User: A methionine sits just ahead of a run of glycines in a loop of this bacterial macro domain protein. What does a minibinder need to fit the surface around it?

Target: MPLHIKQQDITTLHVDAIVNAANTRLRMGGGVCGAIFRAADPFRLQEACDALAPISTGDAVATPGFNLPARYVIHTAGPIWRGGNANEEQLLRACYRHSLELAAARGCTSIAFPLISAGIYGYPKQEAFDVACDEIQQFLANSDMDVTLALYR

Starting binder: MTKEEKALQLSAEFLTLLAKGEFTEKDKKAFEKMFRENVDFVFENPEAIFDLMVKLNPGEFTREKAEEALEQFYDLAYDVAKKMYEENQ

In silico complex, binder last:
């Protein structure tokens, strides 16, 4: 089962789960996070998030998708880039692994990811992309999950 | 100056005040006025706001500090958006 790479708005994808590049407080923000909240129903999604917050960097939690085509939103908090010597790679890998494991545990057969930490959190884009692909492909060695990496410009 | 250019500049100034720990109740009132007039811009342009704040304050903040300030900025924005939503119910 291949990893699909698309330049498409993650909020429009018809998958079982989409992944939100969240902050640790699970508060509505801007960018991809803001787009997900607005598409889902910002106040219902925030209420669900408040019941789960806070999370640690590298953790993942799930909420309903509300008005999204996706059934679930999986919220994961990626690392802020501090130069590469503060365990950022391992934390970023944990985001992908925990999100995939959570989706599988929820019976999802499809999931879409943004490029976690590569926006204002500052993770160098090529490195973040390589980490995403490597971690997802390791998971797919033993899973039939359909995985999409949604790159937004 | 366009409406969006003014919103970008004000947003970066508010973000700077938050990062410095100098954001006052007067600033909060001004923030609410700006946000109520520019809801879509503020939610749609976090990178532009962040980039301008960093550009105006070269070397003054770690990325972590600037990101913490951005999170506070969006907490304030969400609280005003929630008030606006409740006002229309």
């Amino acid at each position: 089962m291949p990893l699909h790479i698309k330049q498409q708005d993650i909020t429009t994808l018809h998958v079982d789960a989409i992944v939100n590049a969240a902050n640790t407080r699970l508060r509505m923000g801007g960018g991809v996070c803001g787009a997900i909240f607005r598409a889902a129903d910002p106040f219902r999604l925030q209420e669900a998030c408040d019941a789960l917050a806070p999370i640690s960097t590298g953790d993942a939690v799930a909420t309903p998708g509300f008005n999204l085509p996706a059934r679930y939103v999986i919220h994961t908090a990626g690392p802020i880039w501090r130069g590469g010597n503060a365990n950022e790679e391992q934390l970023l890998r944990a985001c992908y692994r925990h999100s995939l494991e959570l989706a599988a545990a929820r019976g999802c057969t499809s999931i879409a990811f943004p490029l976690i930490s590569a926006g204002i959190y500052g993770y160098p884009k090529q490195e973040a992309f390589d980490v995403a692909c490597d971690e997802i492909q390791q998971f797919l060695a033993n899973s039939d999950m359909d995985v999409t990496l949604a790159l937004y410009r | 100056m366009t409406k969006e250019e003014k919103a970008l500049q004000l947003s970066a100034e508010f973000l700077t005040l938050l990062a410095k720990g100098e954001f006052t109740e007067k600033d909060k009132k001004a923030f609410e006025k700006m946000f109520r007039e520019n809801v879509d811009f503020v939610f749609e342009n976090p990178e532009a706001i962040f980039d301008l704040m960093v550009k105006l304050n070269p070397g003054e903040f770690t990325r972590e500090k600037a990101e913490e300030a951005l999170e506070q900025f969006y907490d304030l924005a969400y609280d005003v958006a929630k008030k606006m939503y409740e006002e229309n119910q």

Expert: Binder helices 3 and 4 lie against target Met28, Gly30, Gly31, Arg38 and Ile120, while helix 5 runs from target Ile80 across to target Phe43. Each chain has its own Phe43. All structures and outcomes here are computed predictions about the interface, not measurements.

User: What happens on editing binder glutamate 47 to aspartate?

Expert: Predicted affinity falls sharply, so the start remains the incumbent, the best design so far. Glu47, in helix 4, rests against target Ile120, whereas the variant cannot be placed reliably. Aspartate keeps the charge but is a carbon shorter, which suggests that reach matters here.

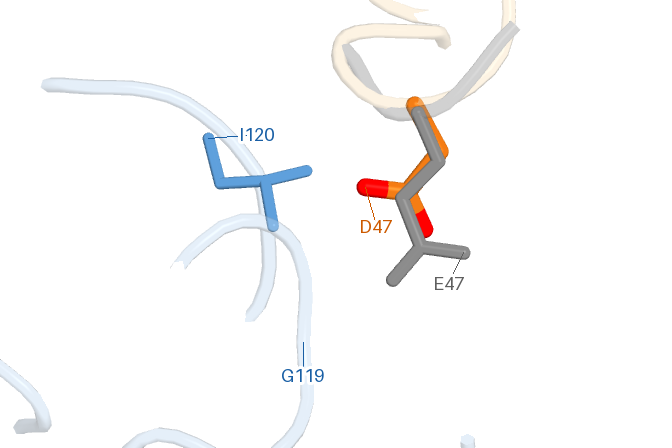
Binder glutamate 47 to aspartate near target Gly119 and Ile120, with the old side chain gray, the new one orange and target residues blue. Throughout, dashed lines are the polar contacts of just the one model drawn; a bond that most other predictions lack is treated as absent in the text.

User: And binder phenylalanine 43 to valine?

Expert: This variant is far less likely to bind, by the model, and is dropped. In helix 3, binder Phe43 lies against target Met28 and Arg38, and its backbone hydrogen-bonds to that of target Gly31. With valine, no dependable arrangement emerges. A small branched side chain probably cannot cover the surface that the ring does.

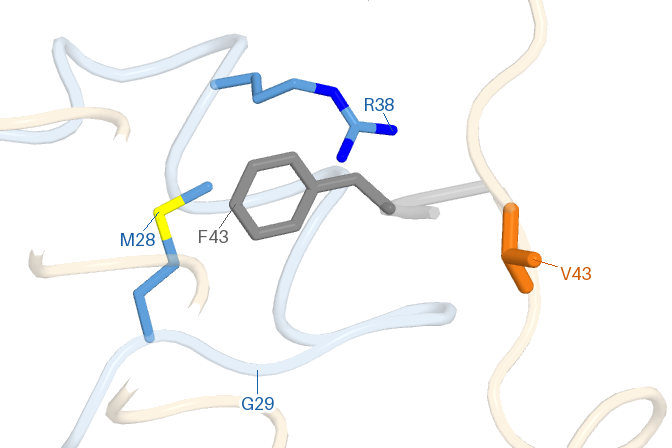
Binder phenylalanine 43 to valine, overlaid on the earlier design's pose, near target Met28, Gly29 and Arg38.

User: What about binder tyrosine 78 to tryptophan with alanine 81 to tyrosine?

Expert: Predicted affinity rises greatly, making this the incumbent. In helix 5, Trp78 keeps tyrosine's contacts with target Arg27, Met28, Phe43 and Gln46 and adds Pro42. Where Ala81 only grazes target Phe43, Tyr81 settles against it and Pro42. Elsewhere, binder Asp40 gains a salt bridge to target Arg38, and binder Asp79 loses one to target Arg27. Fuller cover of the hydrophobic patch may explain the gain, but this variant cannot separate the edits.

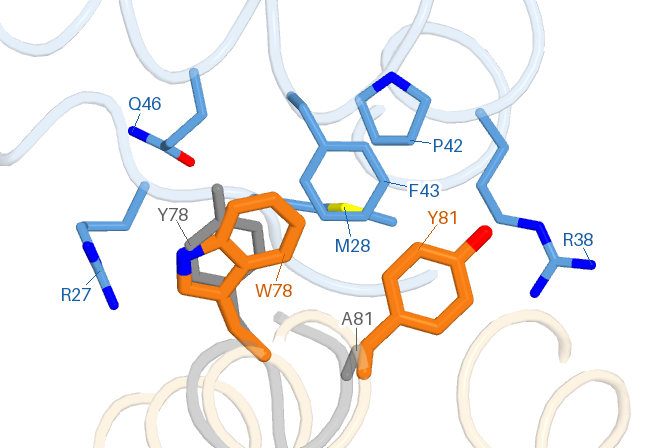
Binder tyrosine 78 to tryptophan and alanine 81 to tyrosine, near target Met28, Pro42, Phe43 and Gln46.

User: How does binder arginine 63 to asparagine fare with tyrosine 81 to tryptophan?

Expert: Predicted affinity is about unchanged, so the incumbent stays. Arg63, in helix 5, touches target Ile80 and Gly122 and hydrogen-bonds to the Ile120 backbone; Asn63 bonds to the backbone of target Trp81 instead. Binder Trp81 keeps target Pro42 but trades Phe43 for Met28 and Arg38, and binder Glu71 picks up target Asn23. These exchanges may cancel out.

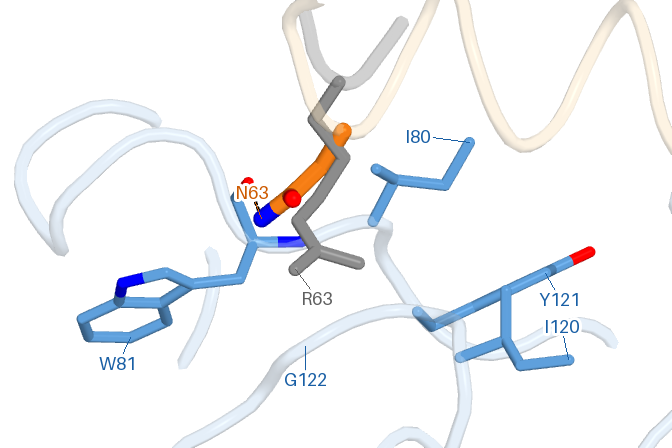
Binder arginine 63 to asparagine, near target Ile80, Trp81, Ile120 and Gly122.

User: Binder phenylalanine 43 to arginine, plus aspartate 75 to glutamate?

Expert: The pair is predicted to bind much worse and is discarded. The incumbent's Phe43 meets target Met28 and Arg38, and its Asp75, in helix 5, forms salt bridges with target Arg25 and Arg27. The variant has no trustworthy placement. Arginine might repel target Arg38, or the longer glutamate might misalign the bridges.

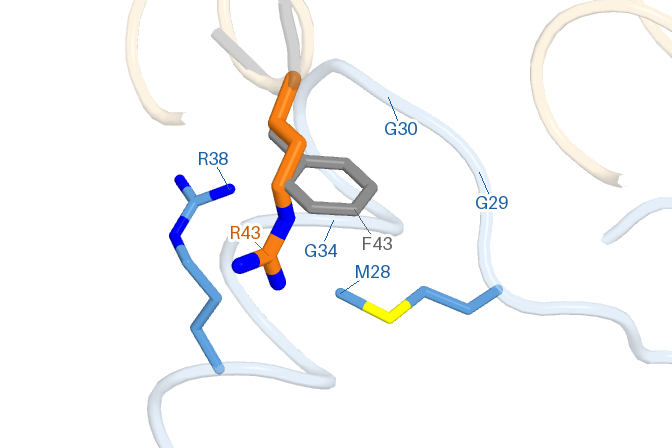
Binder phenylalanine 43 to arginine, near target Met28, Gly29, Gly30 and Arg38.

User: What of binder glutamate 44 to aspartate with glutamate 47 to lysine?

Expert: This variant is predicted to bind better and becomes the incumbent. Glu44, in helix 3, has no lasting partner, but Asp44 forms a salt bridge with target Arg38. Lys47 lies against target Ile120 as glutamate does, plausibly through its long hydrocarbon stem, and binder Tyr81 now reaches target Met28. Either edit could be responsible.

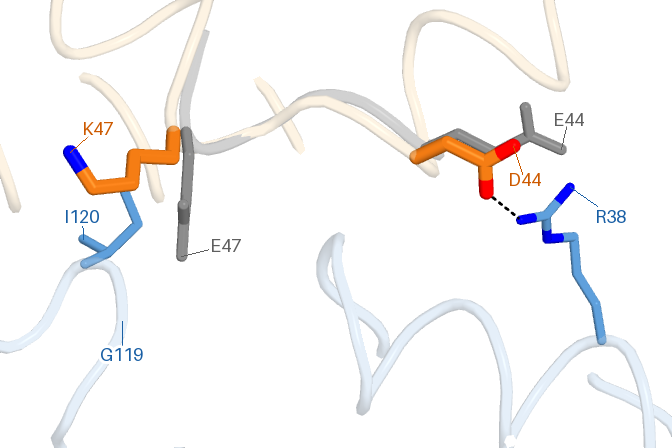
Binder glutamate 44 to aspartate and glutamate 47 to lysine, near target Arg38, Gly119 and Ile120.

User: And binder glutamate 64 to aspartate with tryptophan 78 to isoleucine?

Expert: Predicted affinity falls steeply, and the incumbent holds. Asp64, in helix 5, makes a salt bridge with target Arg82, which Glu64 only brushes. Ile78, however, keeps just target Met28, giving up Pro42, Phe43 and Gln46. Losing the broad ring probably outweighs the new bridge, though neither edit is seen alone.

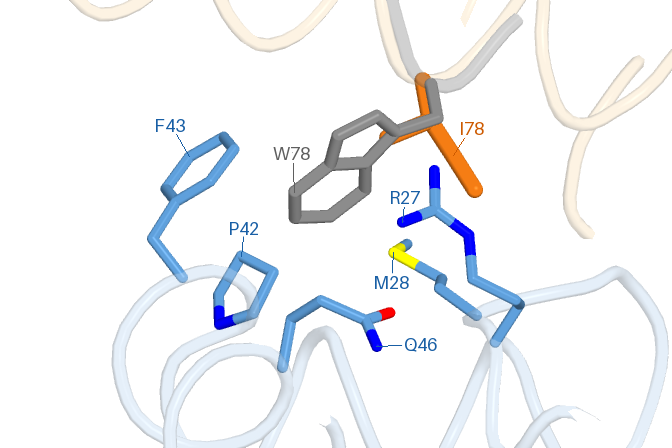
Binder tryptophan 78 to isoleucine, near target Met28, Pro42, Phe43 and Gln46.

User: What follows from binder phenylalanine 43 to histidine and leucine 70 to valine?

Expert: By the model, binding is much less likely, so neither is kept. His43 retains phenylalanine's contacts and adds a hydrogen bond to the backbone of target Gly29. Val70, in helix 5, still touches target Ile120. Yet binder Lys47 loses target Ile120, and binder Tyr81 loses target Met28. The smaller side chains may loosen the surrounding fit.

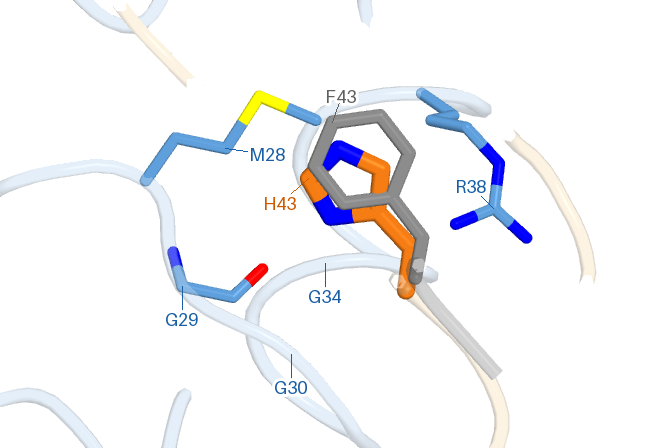
Binder phenylalanine 43 to histidine, near target Met28, Gly29, Gly30 and Arg38.

User: Binder tyrosine 74 to leucine, together with tryptophan 78 to isoleucine?

Expert: Predicted affinity falls far below that of the incumbent, which stays. Tyr74, in helix 5, covers target Gly29 and Gly30, and Trp78 spans target Met28, Pro42, Phe43 and Gln46. Without these rings, the binder's position is uncertain. Glycines expose backbone that flat rings can lie on, so leucine may fit poorly, but Ile78 alone might explain the fall.

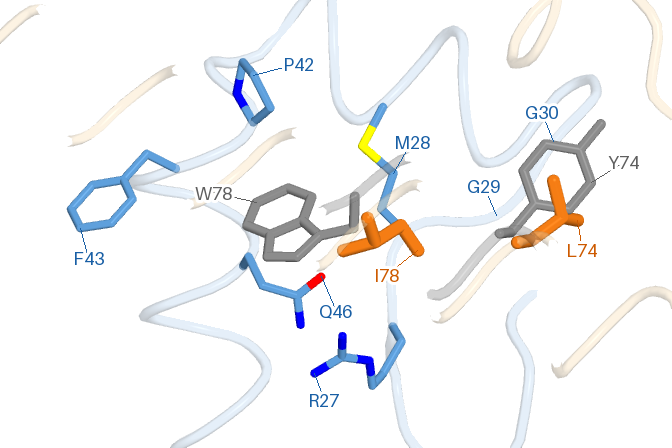
Binder tyrosine 74 to leucine and tryptophan 78 to isoleucine, near target Met28, Gly29, Gly30 and Phe43.

User: What about binder tryptophan 78 to tyrosine?

Expert: Predicted affinity rises, and this is the new incumbent. Tyr78 keeps target Met28, Phe43 and Gln46 but lets go of Pro42, so the contacts do not explain the gain. Since this restores the starting residue, the earlier paired improvement probably comes from binder Tyr81.

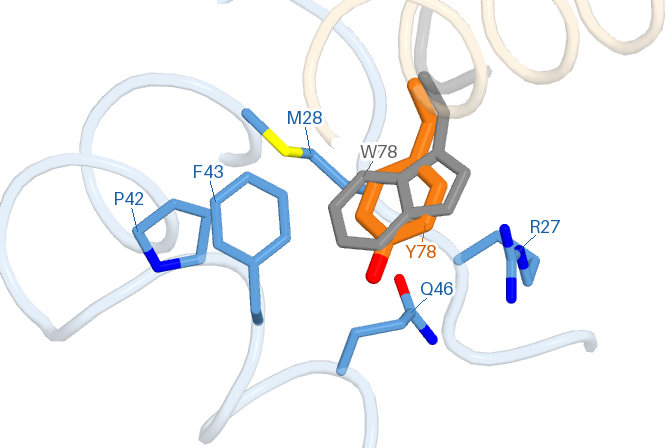
Binder tryptophan 78 to tyrosine, near target Met28, Pro42, Phe43 and Gln46.

User: And binder aspartate 44 to glutamate with arginine 63 to lysine?

Expert: The variant is predicted to bind worse and is set aside. Glu44 merely skims target Arg38, losing aspartate's salt bridge. Lys63 lacks arginine's hydrogen bond to the backbone of target Ile120 and hardly reaches target Trp81. Both edits preserve charge, so geometry seems to matter at one or both positions.

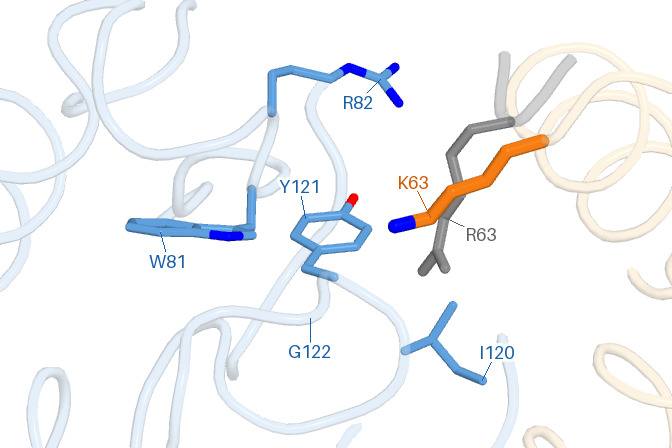
Binder arginine 63 to lysine, near target Trp81, Arg82 and Ile120.

User: How about binder aspartate 44 to leucine and lysine 82 to leucine?

Expert: Predicted affinity falls, leaving the incumbent in place. Leu44 cannot bridge to target Arg38 and finds no stable contact, while Leu82, in helix 5, meets target Phe43 as lysine does. Binder Tyr81 also loses target Arg38. Binder Glu67 swaps its salt bridge with target Arg82 for contact with Ile120 and Tyr121, and binder Arg63 gains target Ile80. The added packing apparently does not repay the lost charge pairs.

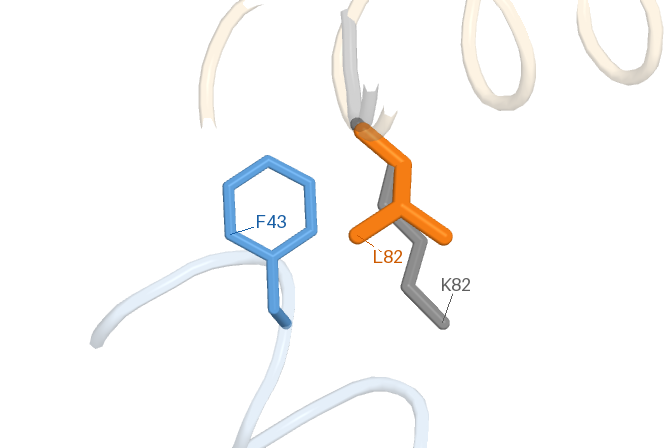
Binder lysine 82 to leucine, near target Phe43.

User: Binder lysine 47 to valine, with lysine 82 to tryptophan?

Expert: This one is far less likely to bind, by the model, and is not carried forward. Val47 still touches target Ile120 and Trp82 still touches target Phe43, though binder Tyr81 loses target Arg38. The contacts hardly explain so large a fall. Valine may be too short at 47, like aspartate, or tryptophan too bulky at 82.

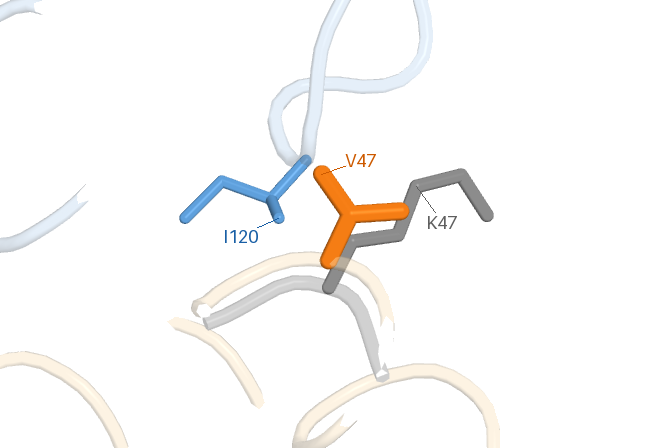
Binder lysine 47 to valine, near target Ile120.

User: What does binder proline 46 to serine do?

Expert: Predicted affinity stays about level, and the incumbent keeps proline. Pro46, in helix 4, sits against target Gly30 and Gly31; Ser46 touches the former and hydrogen-bonds to the latter's backbone. Binder Arg63 gains target Ile80 and Tyr121, while binder Glu67 trades its bridge to target Arg82 for contact with Ile120. Either small residue seems to fit.

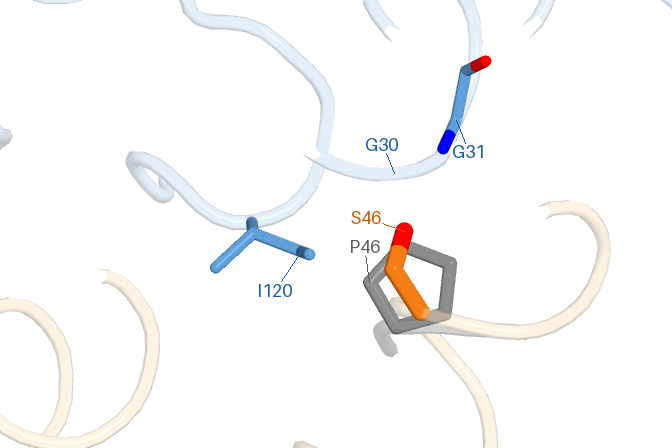
Binder proline 46 to serine, near target Gly30, Gly31 and Ile120.

User: And binder aspartate 40 to arginine with aspartate 44 to leucine?

Expert: The result is predicted to bind worse, so both aspartates stay. Each pairs with target Arg38 from helix 3, whereas Arg40 brings a like charge close and Leu44 only grazes it. Binder Glu67 also loses its bridge to target Arg82. Target Arg38 appears to prefer acidic neighbors.

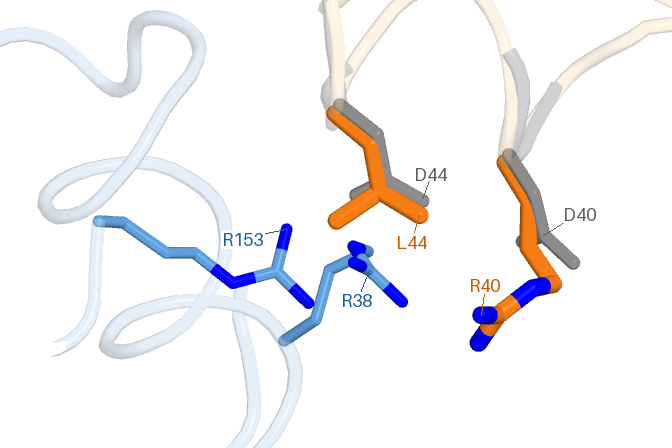
Binder aspartate 40 to arginine and aspartate 44 to leucine, shown with target Arg38 and Arg153.

User: What about binder phenylalanine 43 to tyrosine with tyrosine 85 to arginine?

Expert: There is little change in predicted affinity, and the incumbent stands. Tyr43 preserves phenylalanine's contacts and adds target Gly29. Arg85, in helix 5, keeps tyrosine's contact with target Phe43 and adds a salt bridge to target Asp41. Both seem tolerated, though opposing effects could be hidden.

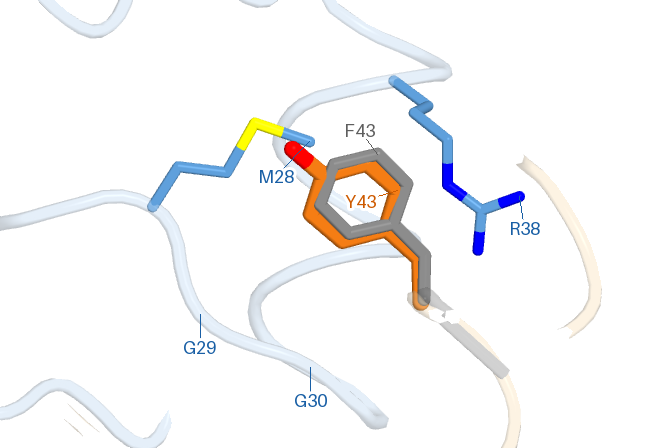
Binder phenylalanine 43 to tyrosine, near target Met28, Gly29, Gly30 and Arg38.

User: Which design is best overall?

Expert: The incumbent, which is predicted to bind far better than the start and has a confidently modelled interface. It carries glutamate 44 to aspartate, glutamate 47 to lysine and alanine 81 to tyrosine.

Its sequence: MTKEEKALQLSAEFLTLLAKGEFTEKDKKAFEKMFRENVDFVFDNPKAIFDLMVKLNPGEFTREKAEEALEQFYDLAYDVYKKMYEENQ

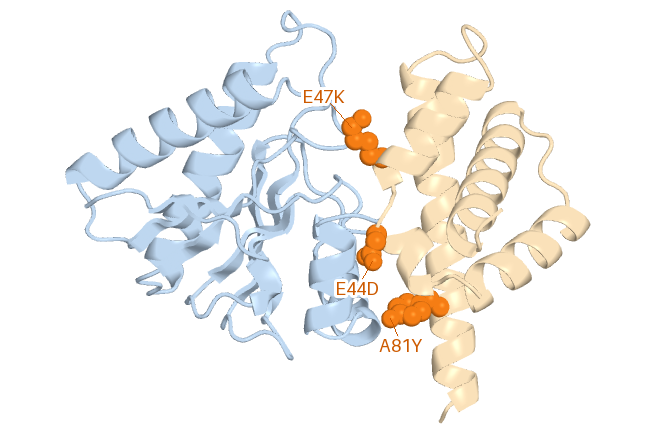
The whole final complex, with the target pale blue, the binder pale orange and side chains that differ from the start as orange spheres.

User: So what does this target want from a binder?

Expert: The predictions favor aromatic rings over the methionine and glycine loop and the neighboring helix. That means phenylalanine or perhaps tyrosine at binder position 43, Tyr74 on the target's glycines, and Tyr78 and Tyr81 across target Met28, Pro42 and Phe43.

Around the rings, they favor acids facing the target's arginines: binder Asp40 and Asp44 at Arg38, with binder Glu67, Glu71 and Asp75 meeting Arg82, Arg25 and Arg27. Target Ile120 appears to suit a long side chain such as binder Lys47, alongside Phe50 and Leu70. Binder positions 46 and 85 look more flexible.

Predicted affinity falls in variants with short side chains at binder position 47; valine, histidine or arginine at 43; isoleucine at 78; or fewer salt bridges to target Arg38. Many of those edits come in pairs, so the firmest warnings are against aspartate at 47 and valine at 43.